Refining an antibody Fv against a DUF4332 domain-containing protein

The target is a DUF4332 domain-containing protein from Bacteroidota, or possibly one domain of it: MTGKTTIQEVLLFPQMKPENVQKKDSAERYTEIGVPTEWVEPLQKLGYDMVDKLKGLNPNKLHQDLCGYNKKNKLGLANPTKEMVEQWCLDPWD

The starting antibody Fv is: VH: EVQLVESGGGLVKPGGSLKLSCTASGFTVGSVALSWVRQTPEKRLEWVAFINIDGGRTYYPDTVKGRFTISRDNAENTLYLQMSSLKSEDTAIYYCARLRSVEEGYWGLGTTLTVSS VL: DIQMTQSPSSLSASLGGRVTITCKASQDIRDNLAWYQHKPGKGPRLLIHYTDELQPGIPSRFSGSGSGRDYSFSISNLEPEDVATYYCLQYYSRFSFGAGTKLELK

In the starting complex, the heavy chain meets target Glu83, Met84 and Gln87 on a helix, the following loop from Leu90 to Asp94, and Glu32. The light chain covers the target loop from Lys55 to Asn58 and also reaches target Trp93. Residues are numbered sequentially along each chain, without an antibody numbering scheme.

All structures and outcomes are computed rather than measured, with changes in binding judged by how a model scores each predicted interface. Each variant is built on and compared with the parent, the best design so far.

1. Heavy-chain D54S + Y59Q + S101G is combined with light-chain N32Y. In the parent, heavy-chain Tyr59 rests on target Pro92, Trp93 and Asp94, while heavy-chain Asp54 and Ser101 graze target Gln87 and Glu86, respectively. Light-chain Asn32 hydrogen-bonds to the backbone of target Gly56. Predicted affinity falls. The model cannot place the variant reliably, so its contacts offer no explanation.

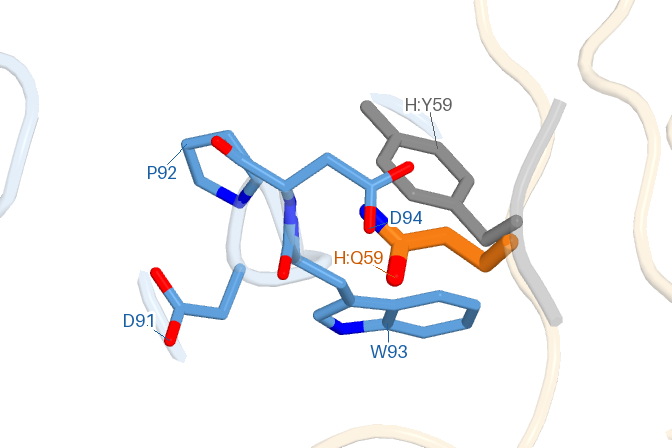
Heavy-chain Y59Q is overlaid on the parent's pose near target Pro92, Trp93 and Asp94, with the old side chain gray, the new one orange and target residues blue. The close-ups each come from a single predicted structure, whose polar contacts are dashed; a bond that most other predictions lack is treated as absent in the text.

2. Heavy-chain S31Y + V32T + F50D + R100A replaces a serine and a valine beside target Glu83, a phenylalanine on target Leu90, and an arginine on target Pro59 and Leu90. By the model, this variant is far less likely to bind. No dependable pose emerges. Putting aspartate against a hydrophobic leucine may be costly, but the four effects cannot be separated.

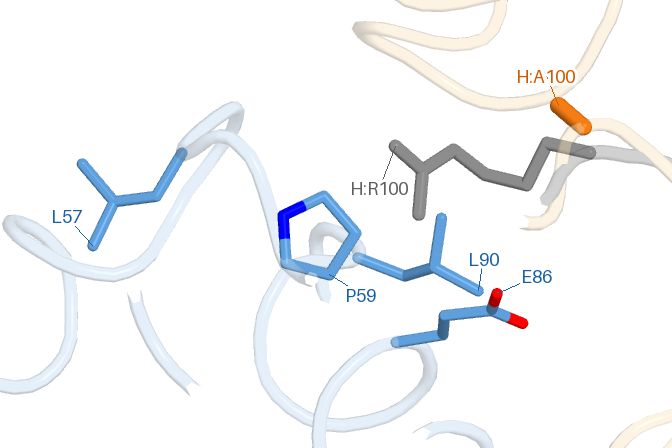
Heavy-chain R100A is overlaid on the parent's pose near target Pro59, Glu86 and Leu90.

3. Heavy-chain N52T + G55R changes an asparagine lying against target Gln87 and a glycine with no lasting target contact. Predicted affinity rises, and the variant becomes the parent. Heavy-chain Thr52 keeps the Gln87 contact, heavy-chain Arg55 brushes target Thr31, and heavy-chain Arg100 gains a salt bridge to target Glu86. The benefit may be indirect, and neither substitution can be credited alone.

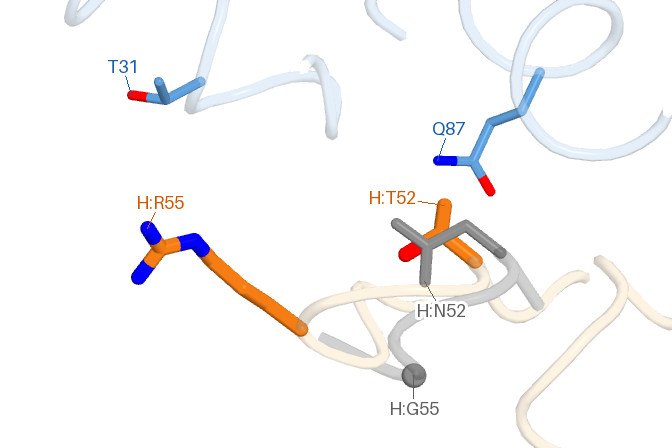
Heavy-chain N52T + G55R is shown with target Thr31 and Gln87.

4. Heavy-chain E103Y replaces a glutamate in marginal contact with target Lys82 and Glu83. The score is essentially unchanged, and the parent stays. The tyrosine lies against Lys82, and heavy-chain Arg100 regains contact with target Pro59. Added packing may merely offset the loss of a charge complementary to the lysine.

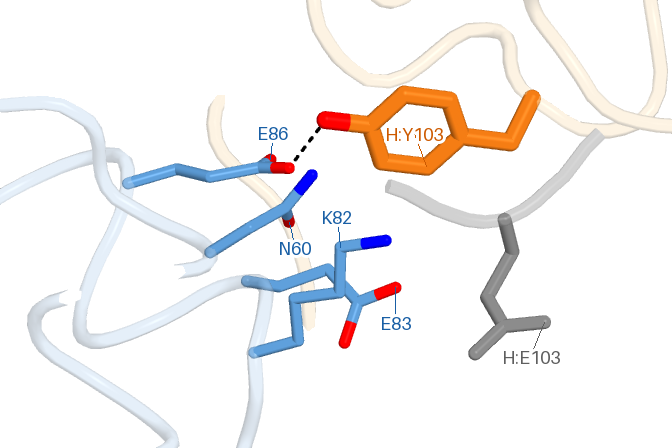
Heavy-chain E103Y is shown with target Lys82 and Glu83.

5. Light-chain Y92W enlarges an aromatic residue resting on target Lys55 and Gly56. Predicted affinity holds about level, so the tyrosine is retained. Tryptophan preserves both contacts and adds a backbone hydrogen bond to Lys55, suggesting that either ring covers this loop adequately.

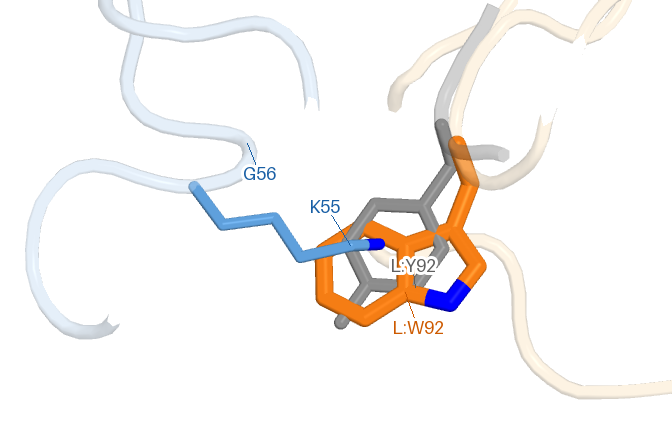
Light-chain Y92W appears beside target Lys55 and Gly56.

6. Heavy-chain V102L + light-chain N32D alters a valine touching target Lys82 and the asparagine bonded to the backbone of target Gly56. The variant is far inferior by the score, and its placement is uncertain. Aspartate lacks asparagine's hydrogen-bond donor and leucine needs more room than valine, so either could be responsible.

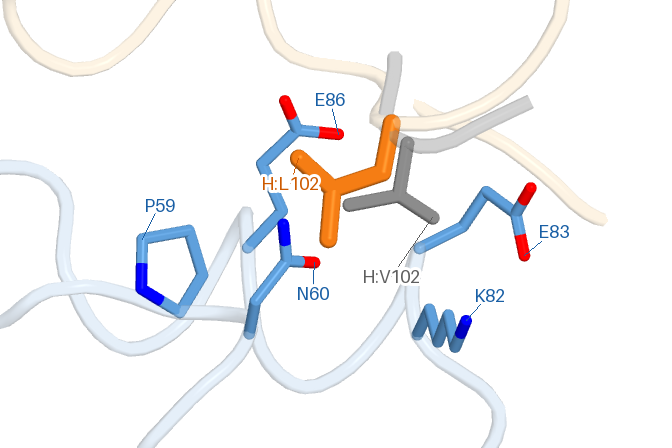
Heavy-chain V102L is overlaid on the parent's pose near target Asn60, Lys82 and Glu86.

7. Heavy-chain R100P removes an arginine that contacts target Leu90 and forms a salt bridge with target Glu86. Predicted affinity rises sharply, and the substitution is carried forward. Proline simply rests against Glu86, so its contacts do not explain the gain. Its ring restricts the backbone and may hold the third heavy-chain binding loop in a shape that suits the target helix.

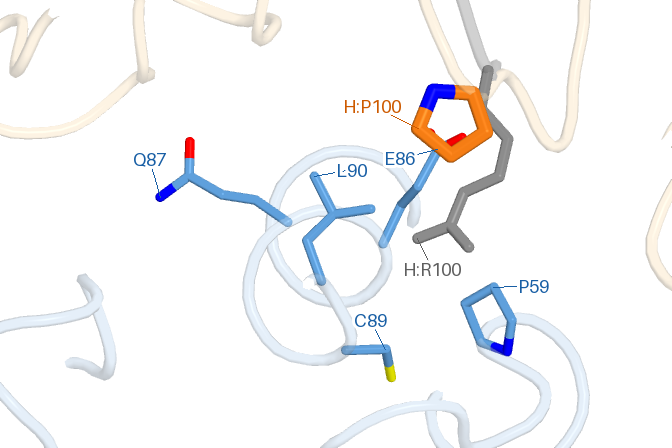
Heavy-chain R100P is shown with target Pro59, Glu86 and Leu90.

8. Heavy-chain Y59V + light-chain R94H changes two residues that lie against target Trp93, the arginine also pairing with target Asp94. The model rates the variant less likely to bind. Valine touches target Pro92 and Trp93, but histidine scarcely reaches Trp93 or Asp94. Heavy-chain Trp47 also leaves Trp93, and heavy-chain Ser101 loses a backbone hydrogen bond to target Glu86. Looser packing and the missing salt bridge probably contribute.

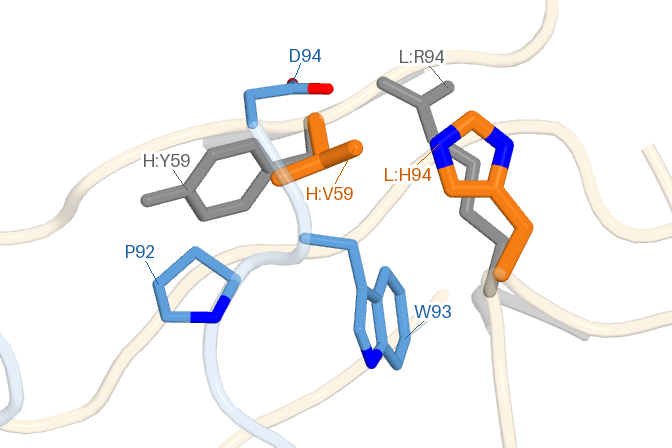
Heavy-chain Y59V + light-chain R94H appears beside target Pro92, Trp93 and Asp94.

9. Light-chain R94G, made alone, removes the same arginine from target Trp93 and Asp94. Predicted affinity falls. Glycine only skims target Asp91 and Trp93, although heavy-chain Tyr59 picks up target Pro92. The arginine's long side chain and positive charge thus appear useful at this aromatic, acidic end of the target.

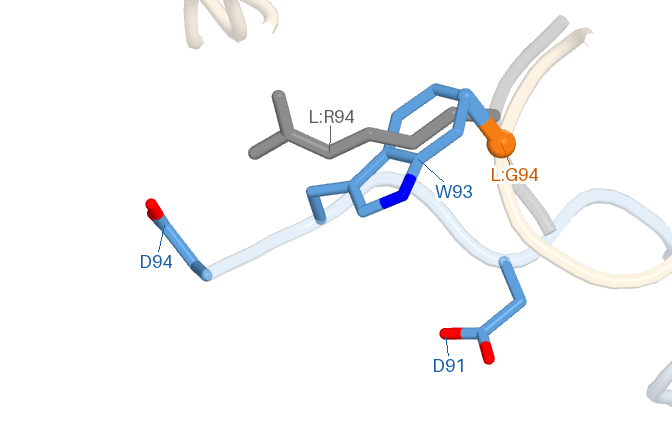
Light-chain R94G is shown with target Asp91, Trp93 and Asp94.

10. Heavy-chain V32W puts a large ring where valine lightly touches target Glu83. By the score, the result is far inferior. Tryptophan lies against Glu83, and heavy-chain Arg98 bonds to that residue's backbone. However, heavy-chain Thr52 loses target Gln87, and heavy-chain Ile53 loses target Glu83 and Met84. The extra bulk seems to lever the neighboring loop off the helix.

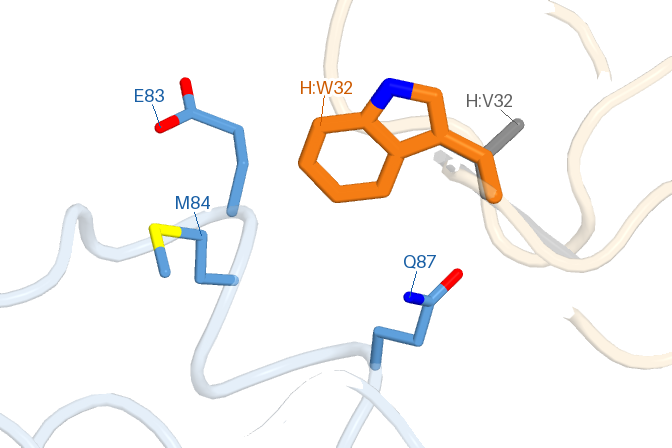
Heavy-chain V32W is shown with target Glu83, Met84 and Gln87, the parent overlaid on the variant's pose.

11. Heavy-chain T52N + D54F + P100I accompanies light-chain R94G. The parent's threonine touches target Gln87, its aspartate touches target Gly34 and bonds to Gln87, and its proline meets target Glu86. The arginine engages target Trp93 and Asp94. Predicted affinity falls. Asparagine keeps Gln87 and phenylalanine covers target Glu32, Ile33 and Gly34, but isoleucine hardly reaches Glu86 and glycine makes no stable contact. Heavy-chain Phe50 and Ile53 lose target Leu90 and Met84, respectively. Giving up the proline and arginine, each favored in a single substitution, plausibly explains the decline.

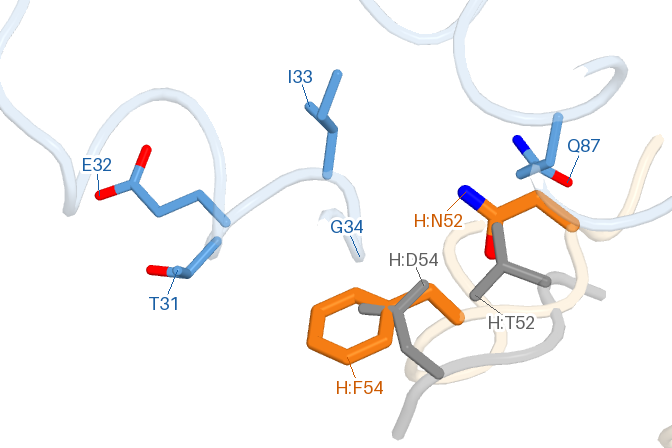
Heavy-chain T52N + D54F appears beside target Glu32, Ile33, Gly34 and Gln87.

12. Heavy-chain S31D + T52S + D54A is joined by light-chain S93P. Beforehand, heavy-chain Ser31 grazes target Glu83, heavy-chain Thr52 and Asp54 hold target Gln87, and light-chain Ser93 has no regular partner. Binding becomes far less likely, by the model. The antibody shifts: heavy-chain Ser52 loses contact, heavy-chain Ala54 meets target Glu32, and some packing on target Glu83, Leu90 and Trp93 disappears. New bonds from heavy-chain Ala33 to target Gln87 and heavy-chain Arg57 to target Glu32 do not compensate. Trimming the side chains around Gln87 may unseat the antibody.

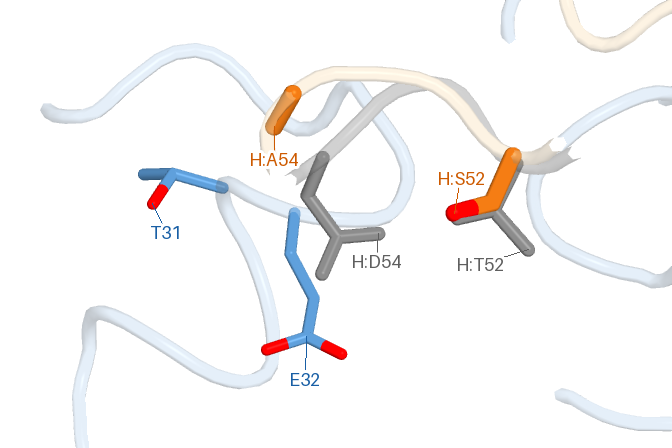
Heavy-chain T52S + D54A is shown with target Thr31 and Glu32, the parent overlaid on the variant's pose.

13. Heavy-chain V29I + A33N + D54F is combined with light-chain R94G. The valine has no consistent target contact, the alanine brushes target Gln87, the aspartate meets target Gly34 and Gln87, and the arginine holds target Trp93 and Asp94. Superior by the score, this variant becomes the parent. Heavy-chain Asn33 bonds to the backbone of target Glu83 and leans on Gln87. Heavy-chain Phe54 covers target Glu32 through Gly34 and makes a backbone hydrogen bond to Gln87. The isoleucine stays off the target, and the glycine just reaches Trp93. Light-chain Arg30 gains a bond to the backbone of target Lys55. Since R94G alone is unfavorable, the heavy-chain substitutions together probably outweigh its cost.

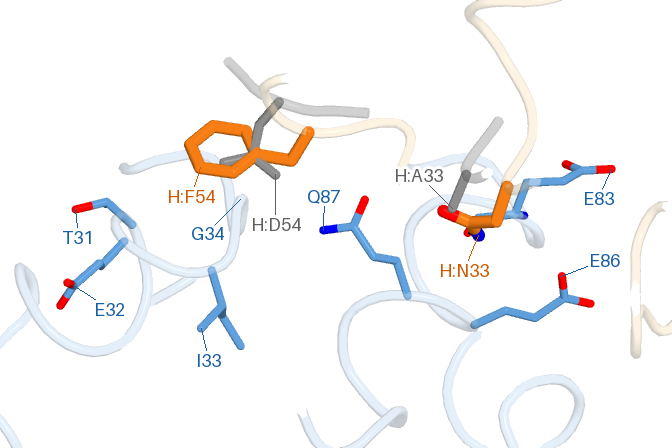
Heavy-chain A33N + D54F is shown with target Glu32, Ile33, Gly34, Glu83 and Gln87.

14. Heavy-chain I53P replaces an isoleucine that sits on target Glu83 and Met84 and makes a backbone hydrogen bond to target Gln87. Predicted affinity falls steeply. The pose moves, proline makes only glancing contacts, and heavy-chain Val32 and Asn33 lose their hold on Glu83. Proline lacks both a backbone NH and isoleucine's reach, which probably makes it unsuitable here.

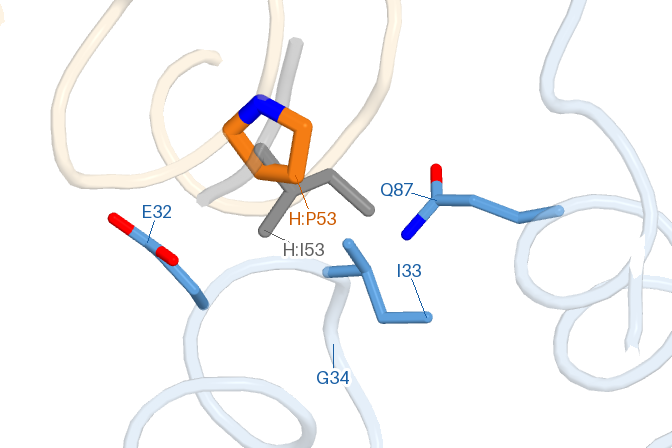
Heavy-chain I53P is shown with target Glu32, Ile33, Gly34 and Gln87, the parent overlaid on the variant's pose.

15. Heavy-chain F54H + Y59L changes the rings on target Glu32 through Gly34 and on target Trp93, while light-chain N32L + Y50A changes two residues bonded to the backbone of target Gly56. The combination scores as far inferior. In a shifted pose, histidine loses Glu32, the leucines still touch Trp93 and Gly56, and alanine only grazes target Asn58. Neither new light-chain side chain can donate a hydrogen bond, a likely contributor that is not tested alone.

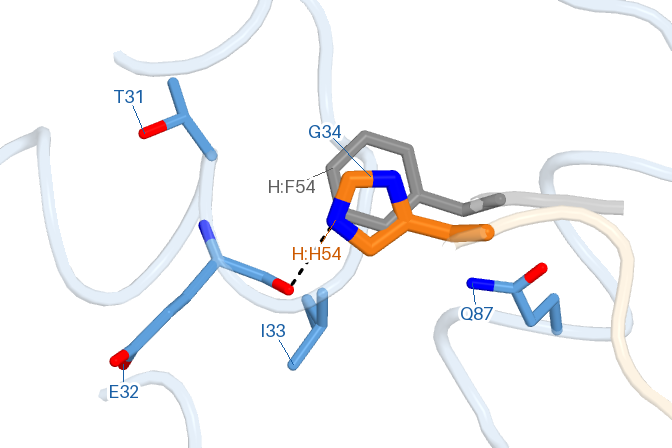
Heavy-chain F54H appears beside target Glu32, Ile33, Gly34 and Gln87.

16. Heavy-chain N33F + V102T replaces the asparagine contacting target Glu83 and Gln87 and the valine contacting target Lys82 and Glu86. The model finds binding much less likely. Phenylalanine meets target Glu86, Gln87 and Leu90, while threonine touches target Asn60 and adds a hydrogen bond to Glu86. Yet the Glu83 backbone bond disappears, and heavy-chain Thr52, Ile53 and Ser101 each lose an interaction. Heavy-chain Glu103 also approaches the like-charged target Glu83. The new contacts apparently displace more useful ones.

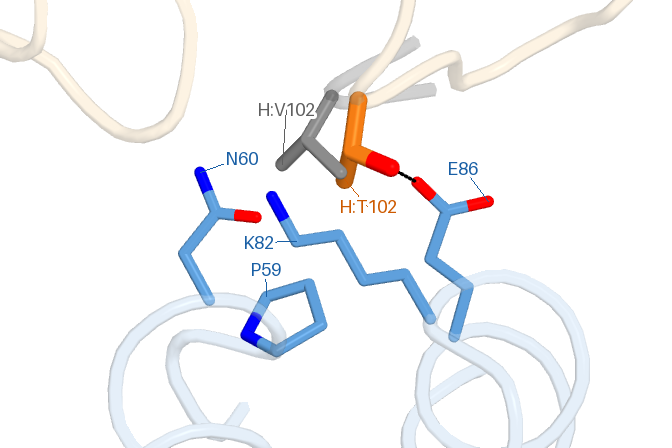
Heavy-chain V102T is shown with target Asn60, Lys82 and Glu86.

The best design is variant 13, whose predicted affinity is far above that of the start and whose interface is modelled with confidence. It carries heavy-chain V29I + A33N + N52T + D54F + G55R + R100P and light-chain R94G.

Its sequence is: VH: EVQLVESGGGLVKPGGSLKLSCTASGFTIGSVNLSWVRQTPEKRLEWVAFITIFRGRTYYPDTVKGRFTISRDNAENTLYLQMSSLKSEDTAIYYCARLPSVEEGYWGLGTTLTVSS VL: DIQMTQSPSSLSASLGGRVTITCKASQDIRDNLAWYQHKPGKGPRLLIHYTDELQPGIPSRFSGSGSGRDYSFSISNLEPEDVATYYCLQYYSGFSFGAGTKLELK

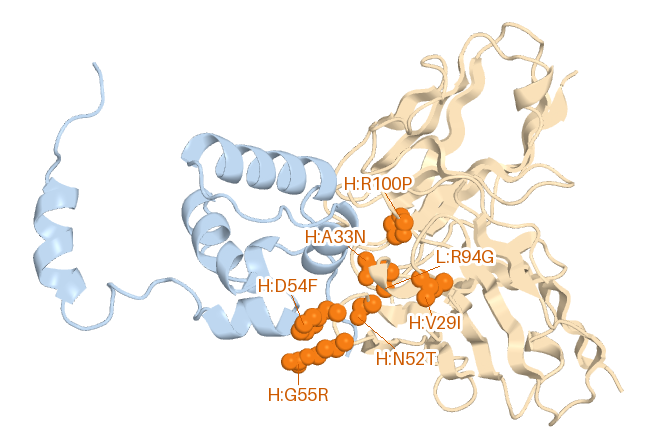
The final complex shows the target in pale blue and the antibody in pale orange, with side chains that differ from the start as orange spheres.

The predictions favor a close fit to the target helix from Lys82 to Gln87. On the heavy chain, this means compact Val32 and Thr52, hydrogen-bonding Asn33 and Ser101, hydrophobic Ile53 and Val102, and positive Arg98 opposite target Glu83. Heavy-chain Pro100 is the only gain traced to a single substitution.

Around the helix, the favored design uses aromatic side chains: heavy-chain Phe54 on target Glu32 through Gly34, heavy-chain Phe50 on target Leu90, and heavy-chain Tyr59 and light-chain Phe95 on target Trp93. Light-chain Asn32 and Tyr50 supply hydrogen bonds to the backbone of target Gly56, with either tyrosine or tryptophan at light-chain position 92. Arginine outscores glycine at light-chain position 94 when compared directly, though restoring it to the final design is untested.

The model most clearly disfavors tryptophan at heavy-chain position 32 and proline at heavy-chain position 53. Combined substitutions also caution against bulk at heavy-chain position 33, trimming side chains around target Gln87, and removing the donors to target Gly56.